# Fitting a nanobody to a helical face of a DUF7793 protein

How can a binder cover exposed hydrocarbon when there are charges right beside it? That is the problem on this face of the DUF7793 domain-containing protein from a Flavobacteriales bacterium, where helices display leucine, methionine and tyrosine among acidic side chains, next to a short strand.

Target: MDRSILTMAARMMLTDDGRIIEVRFHEGRDLDVPGLMEVQKRRGELTRARCGMLSIFPPGTLSELAVMDVDFFGETNANEQLIALAIVTADDLGEAMSSLYYGYHPQAFPTRIFRDGPEARGWLLEMIARDGV

Starting nanobody: QVKLEESGGGLVQAGRSLRLSCAASEHNFSIKVEGWFRQAPGKERESVAVILLDDGSTSYADSVKGRFTISRDNAKKTLYLQMNSLKPEDTAVYYCAANLRDYPYEISWGQGTQVTVSS

Computed backbone of the complex, before any changes:
């Protein structure tokens, strides 16, 4: 069942035979706390199965610093659903802010930042295979 | 492993200014992002300002925009926080933080420096 959800911050869809929640953030929209929390709260609407998550940020994505103060994954029990998280960033700013964020909020599941979408997806599928699904 | 040492904290009257410094004791070529965080008594630590070393771009918490300025002297490997128009609610322990290229999902923290703003 391939469903798509449109949120304030992103389009979310289930891909790779239900194994990956793909989150494509909107171009030209700054990230804020309400938008990111909505994405995380709606994860379960796509699937209840354990899965990978692939977050894709367009170039020039800016975020309010306030997002640093919120553990979006911890507040939504992401460890119960997520096998691994891949973040695809398009520029040095996105990479640096993501690196800082996941350093400040370490997650119980493997988390990795990429510049290349196909590489990120391949890594996720490898992590999912190691999890025994 | 980088060591960060804050200085410049103290007691200051509301409306006055204070400048915090954070010196790195290791080479800076491995630092990606530096920033200031603060923790007031009974509250969680919160972000104040960050600076990306690659291009010098900055970001600030809404509560400090226009009053605080983050900057870095790359030659001295020293991070600064200029705090103007201080308010009692700025009272906190201020921590500098660094995210290193070789440890992208970790933060190195300083020991903290106390800033107390009296009314």
């Amino acid at each position: 069942m391939d469903r798509s959800i449109l949120t304030m911050a992103a389009r979310m869809m289930l891909t790779d035979d239900g194994r990956i929640i793909e989150v494509r953030f909107h171009e030209g929209r700054d990230l804020d706390v309400p938008g990111l929390m909505e994405v995380q709260k709606r994860r379960g609407e796509l699937t209840r199965a354990r899965c990978g998550m692939l977050s894709i940020f367009p170039p020039g994505t800016l975020s309010e610093l306030a997002v640093m103060d919120v553990d979006f994954f911890g507040e939504t029990n992401a460890n119960e659903q997520l096998i691994a998280l891949a973040i695809v960033t398009a520029d040095d700013l996105g990479e640096a802010m993501s690196s800082l964020y996941y350093g400040y909020h370490p997650q119980a599941f493997p988390t990795r930042i990429f510049r290349d979408g196909p590489e990120a997806r391949g890594w996720l599928l490898e992590m999912i295979a190691r999890d025994g699904v | 492993q980088v060591k960060l040492e804050e200085s410049g904290g103290g007691l200051v009257q509301a409306g006055r200014s204070l400048r915090l410094s954070c010196a790195a004791s290791e080479h800076n070529f491995s630092i990606k992002v530096e920033g200031w965080f603060r923790q007031a008594p009974g509250k969680e630590r919160e972000s104040v300002a960050v600076i990306l070393l690659d291009d010098g771009s900055t970001s600030y918490a809404d509560s400090v925009k226009g009053r605080f300025t983050i900057s870095r002297d790359n030659a001295k490997k020293t991070l600064y926080l200029q705090m103007n128009s201080l308010k009692p609610e700025d009272t906190a322990v201020y921590y500098c933080a660094a995210n290193l290229r070789d440890y992208p999902y970790e933060i190195s923290w300083g020991q903290g420096t106390q800033v107390t703003v009296s009314s």

All structures and outcomes here are computed predictions about the interface, not measurements. Numbering runs sequentially along each chain, with no antibody scheme. Every mutation is in the nanobody, and each design is compared with the parent, the best design so far, which it replaces only by outperforming it.

## L52→W + Y105→E

What happens with a larger side chain in CDR2 and an acid in CDR3? The modelled interaction gets much weaker, and no reliable pose emerges. In the parent, L52 rests on target L93 and A96, while Y105 lies against target I113 and hydrogen-bonds to its backbone. Tryptophan may crowd the helix, or glutamate may suit isoleucine poorly.

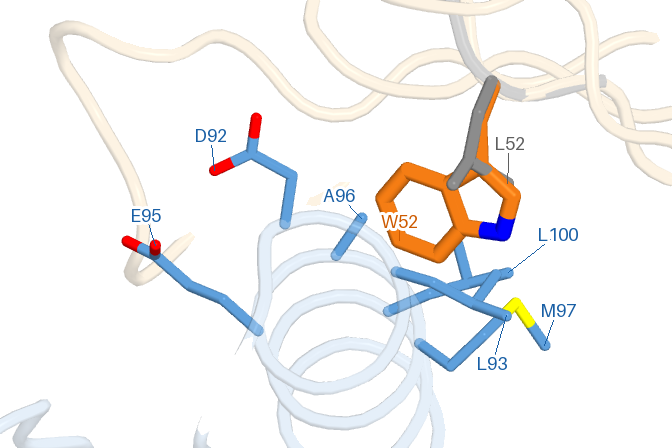
L52→W laid onto the parent's pose near target L93, A96 and M97, with the old side chain gray, the new one orange and target residues blue. The close-ups each come from a single predicted structure, whose polar contacts are dashed; a bond that most other predictions lack is treated as absent in the text.

## V33→F + I107→M

How do different hydrophobic shapes fare around target L100? They underperform badly in silico, leaving the placement uncertain. V33 in CDR1 and I107 in CDR3 both touch that leucine in the parent, and I107 also covers target G103 and Y104. Both replacements are nonpolar, so fit is the likelier problem.

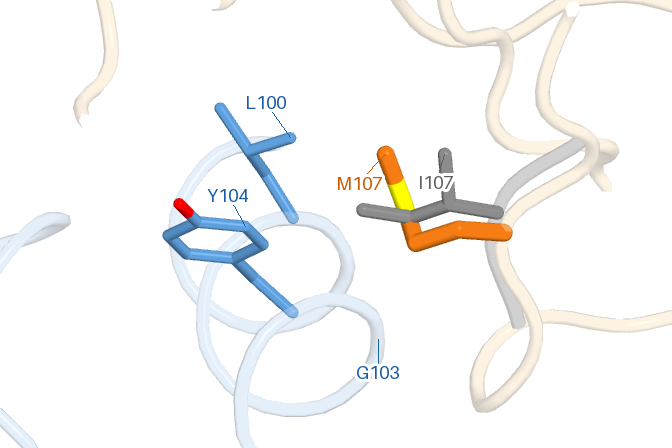
I107→M beside target L100, G103 and Y104.

## K32→R + V33→E + L52→W + I107→F

What comes of altering charge and bulk together? The modelled interaction weakens sharply, with no dependable pose. Arginine could in principle keep K32's salt bridge to target E95, but glutamate puts a charge where V33 meets target L100, and the rings at 52 and 107 need extra room. The cause cannot be singled out.

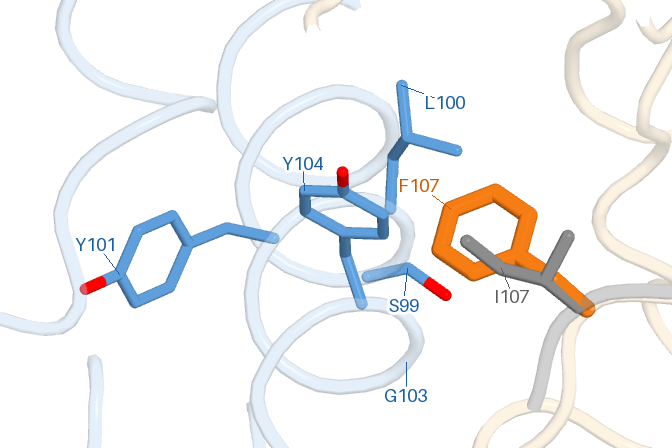
I107→F laid onto the parent's pose near target L100, G103 and Y104.

## V50→I + Y105→W

Is there room for isoleucine in CDR2 and tryptophan in CDR3? This design falls far behind in silico and finds no convincing placement. V50 already sits against target L65 and M97, so even an added carbon could crowd it. Tryptophan also lacks the hydroxyl that probably links Y105 to the target backbone.

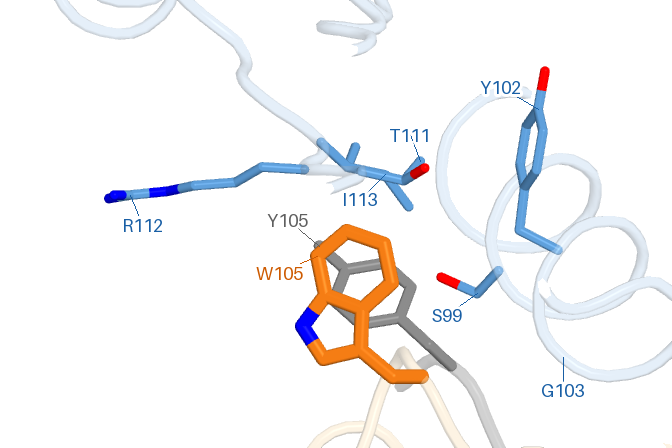
Y105→W beside target Y102, T111 and I113.

## V33→L + L52→M

What about conservative swaps in CDR1 and CDR2? The modelled interaction is again much weaker, and the pose is unresolved. The parent's contacts, V33 on target L100 and L52 on target L93 and A96, do not explain so large a loss from such similar chemistry.

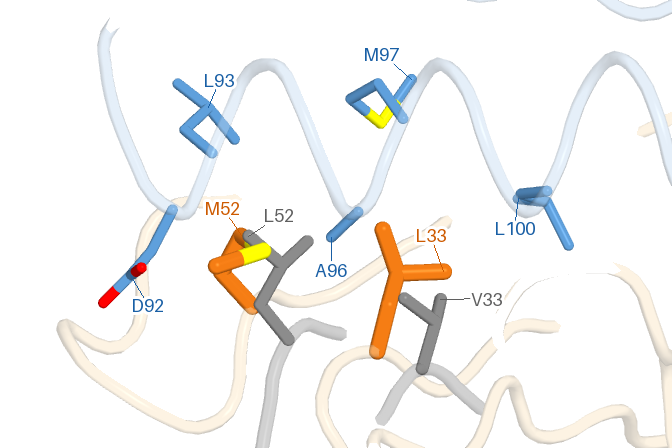
V33→L + L52→M near target L93, A96 and L100.

## D54→S + Y105→F

What does removing a charge and a hydroxyl do? The modelled interaction gets stronger, and this design becomes the parent. D54 in CDR2 sits close to target D92, acid against acid, whereas serine only grazes it. F105 gives up the hydrogen bond to target I113 but spreads over target S99, Y102, T111, R112 and I113, and its backbone hydrogen-bonds to S99. Less repulsion and broader packing may both contribute.

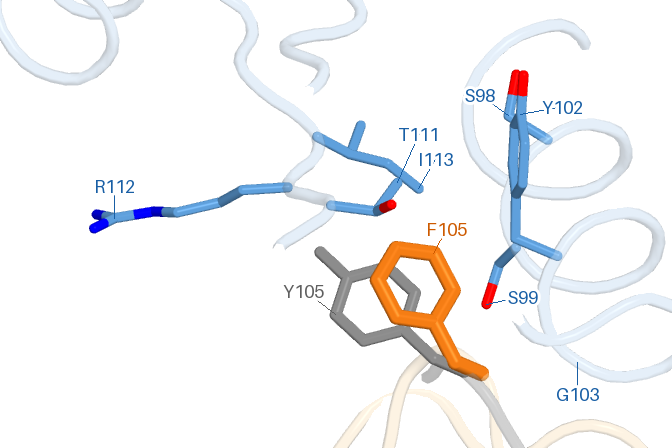
Y105→F among target S99, Y102, T111, R112 and I113.

## S54→F + S59→D + N99→F + P104→S

How does this mix of rings and polar groups in CDR2 and CDR3 perform? It underperforms by a wide margin in silico, despite new contacts. F54 covers target D92, L93 and A96, D59 hydrogen-bonds to the backbone of target L65, and F99 meets target L100, G103 and Y104. However, N99's hydrogen bond to target S99 disappears, as does the one from framework S47 to the L65 backbone, and S104 makes no lasting contact. The additions may displace a better arrangement.

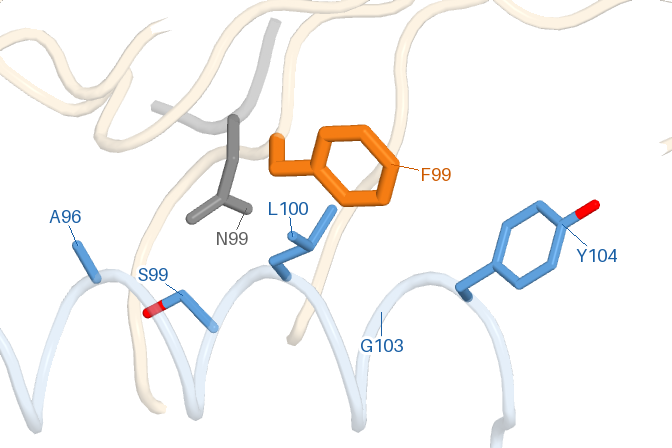
N99→F near target S99, L100, G103 and Y104.

## F105→G + I107→Y

Can CDR3 carry its ring at 107 instead of 105? The modelled interaction gets far weaker, with no trustworthy pose. Glycine removes the side chain that spans the target's helix and strand, and tyrosine may be too bulky for I107's place against target G103.

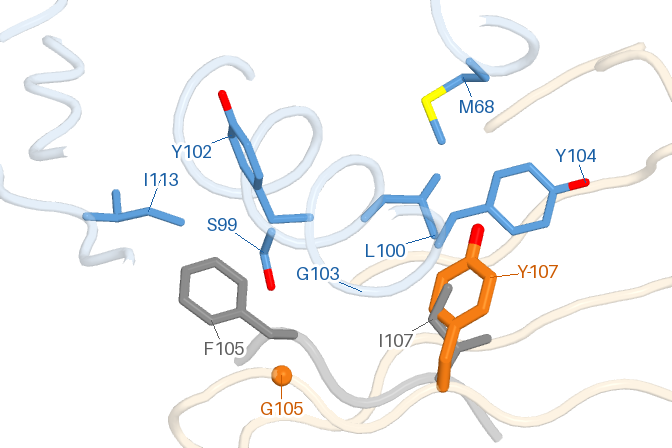
F105→G + I107→Y near target Y102, G103, Y104 and I113.

## S54→L + S59→R + N99→P + P104→Y

What follows from moving a proline within CDR3 while lengthening side chains in CDR2? The design underperforms in silico. R59 forms a salt bridge with target D30, and L54 touches target D92. But P99 lacks asparagine's hydrogen bond to target S99, the new tyrosine finds no steady partner, and I107 leaves target L100. Proline may reshape the loop unfavorably.

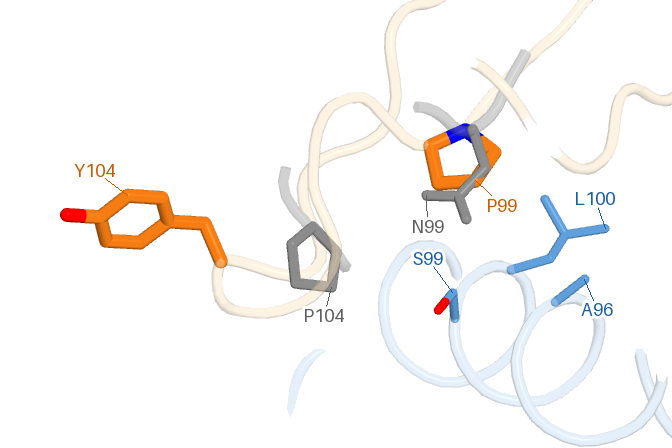
N99→P + P104→Y near target A96, S99 and L100.

## L52→F + N99→K

How do phenylalanine in CDR2 and lysine in CDR3 compare? They outperform the parent in silico, and both are carried forward. F52 keeps leucine's contacts with target L93 and A96 and reaches target M97, which V50 releases. K99 loses the hydrogen bond but still lies on target S99 and L100, presumably through its hydrocarbon stem. V33 shifts from target L100 to A96. The ring's wider coverage is a plausible benefit, though untested alone.

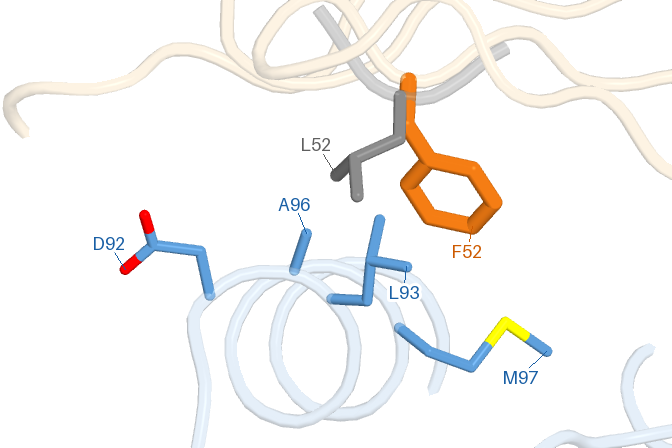
L52→F against target L93, A96 and M97.

## V33→M + S59→L + K99→Y + F105→T

What if all three loops change at once? The modelled interaction weakens greatly, and the nanobody has no settled position. Threonine is probably too short to reproduce F105's reach from target Y102 to I113, while M33 and Y99 add bulk against the helix. Any of these could be responsible.

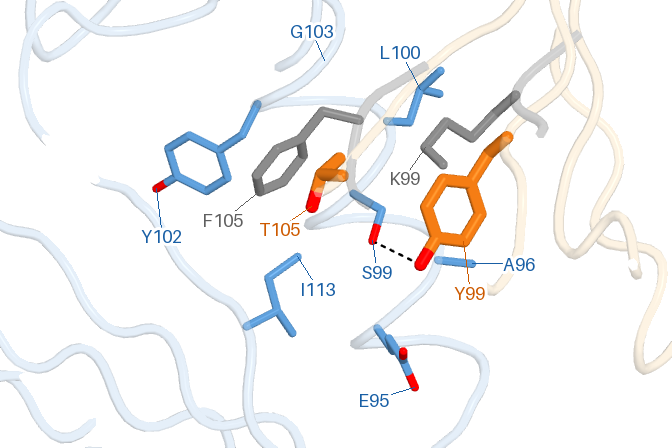
K99→Y + F105→T near target S99, L100, Y102 and I113.

## F52→L + S54→L + S59→L + P104→H

How does a leucine-rich CDR2 do, with histidine in CDR3? The modelled interaction gets weaker. L59 gains target L65 and M97, and L54 touches target D92, but L52 holds only target L93, giving up A96 and M97. H104 has no consistent partner. The result fits a preference for phenylalanine at 52 without proving it.

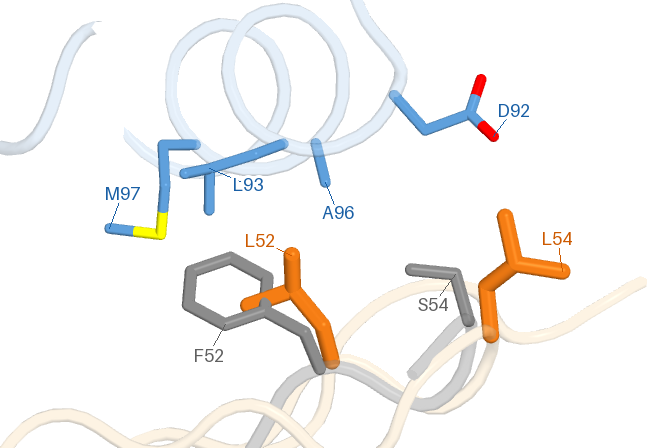
F52→L + S54→L near target D92, L93, A96 and M97.

## S54→V + F105→Y

What happens when the hydroxyl returns to 105 alongside valine at 54? The design underperforms heavily in silico, without a credible pose. The hydroxyl may disturb F105's packing, or valine may sit poorly by target D92. The starting design holds a pose with Y105, so tyrosine is not excluded in every context.

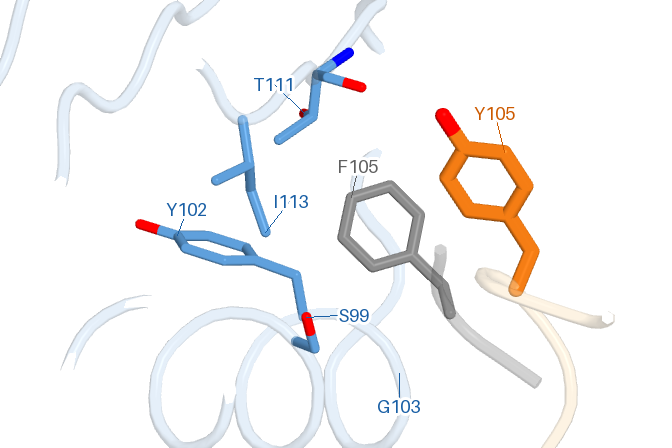
F105→Y laid onto the parent's pose near target Y102, T111 and I113.

## K32→L + V33→I

What does a more hydrophobic CDR1 bring? The modelled interaction is essentially unchanged, and the parent stays. L32 keeps contact with target A96 but loses the salt bridge to target E95, which R101 in CDR3 takes over, at the cost of approaching the positive target R115. I33 touches target L100 as well as A96. Gains and losses appear to cancel.

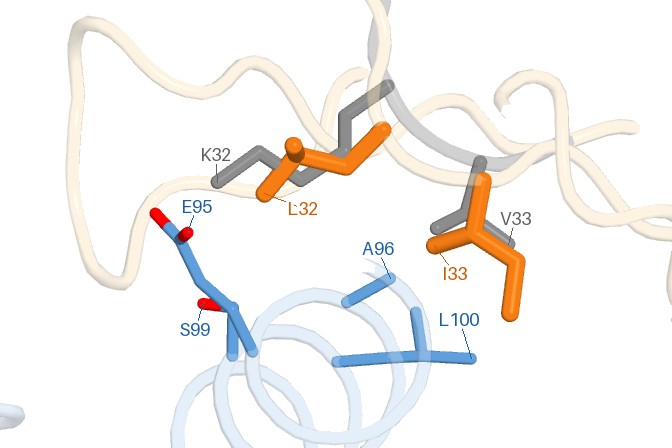
K32→L + V33→I beside target E95, A96 and L100.

## K32→L + V33→I + E34→M + P104→D

And the same pair with further mutations in CDR1 and CDR3? This design outperforms in silico and becomes the parent. I33 and R101 behave as in the previous design, while L32 also rests on target E95 and S54 on target D92. The comparison points to E34→M, P104→D or both, yet neither new residue steadily touches the target. An indirect effect on loop shape is possible, but the contacts leave it unexplained.

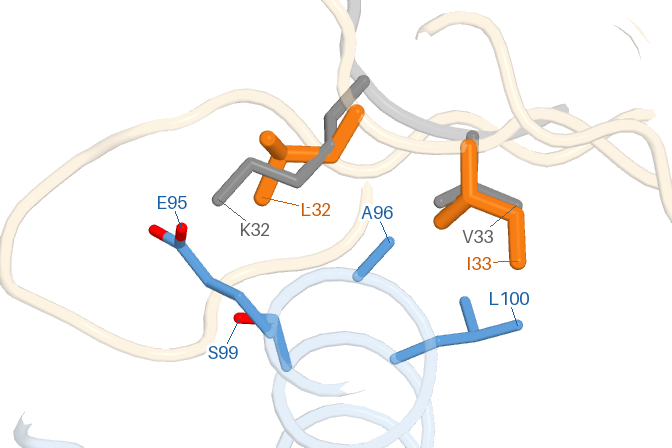
K32→L + V33→I near target E95, A96, S99 and L100.

## L32→V + S59→R

Does a shorter side chain in CDR1 and a longer one in CDR2 matter? The design is about level in silico, so neither mutation is kept. V32 retains target A96 but lets go of E95. R59 only brushes target L62, S63 and L65, without the salt bridge to D30 seen earlier.

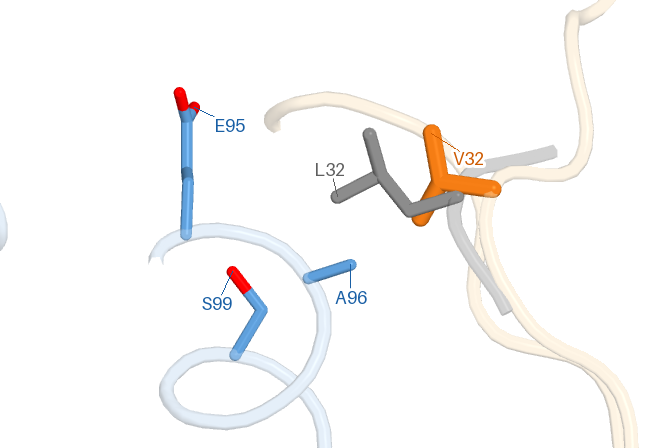
L32→V near target E95, A96 and S99.

## What this target wants from a binder

The best design carries K32→L + V33→I + E34→M + L52→F + D54→S + N99→K + P104→D + Y105→F. Its modelled interaction is much stronger than the starting design's, and its interface is predicted with confidence.

Final nanobody: QVKLEESGGGLVQAGRSLRLSCAASEHNFSILIMGWFRQAPGKERESVAVIFLSDGSTSYADSVKGRFTISRDNAKKTLYLQMNSLKPEDTAVYYCAAKLRDYDFEISWGQGTQVTVSS

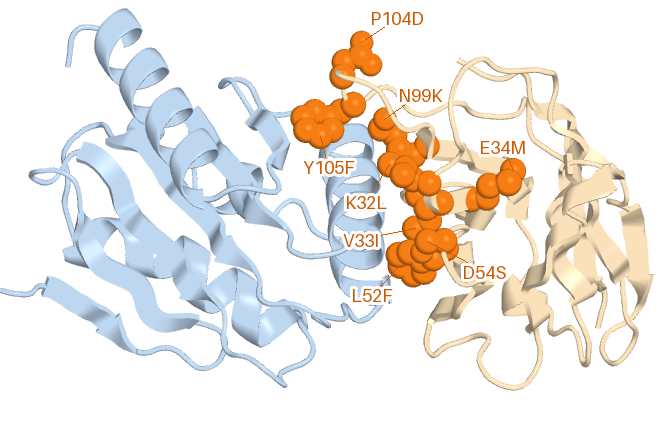
The whole final complex, with the target pale blue, the nanobody pale orange and side chains that differ from the start as orange spheres.

The predictions favor closely fitted nonpolar side chains along the target's L93 to Y104 helix: phenylalanine at 52 over L93, A96 and M97, a branched aliphatic residue at 33, and isoleucine at 107 over L100, G103 and Y104. Phenylalanine at 105 bridges that helix and target I113, while lysine at 99 lies along target S99 and L100.

Unmutated framework residues complete the modelled interface. F37, R45 and W109 surround target Y104, and S47 hydrogen-bonds to target L65 and D69. At the acidic edge, the predictions favor a small neutral residue at 54 beside target D92, with R101 supplying the salt bridge to target E95.

They discourage an acid at 54, a small side chain at 105, tryptophan at 52 or 105, and a ring at 107, although each was judged alongside other mutations. Extra contacts from position 59 never accompany a predicted gain.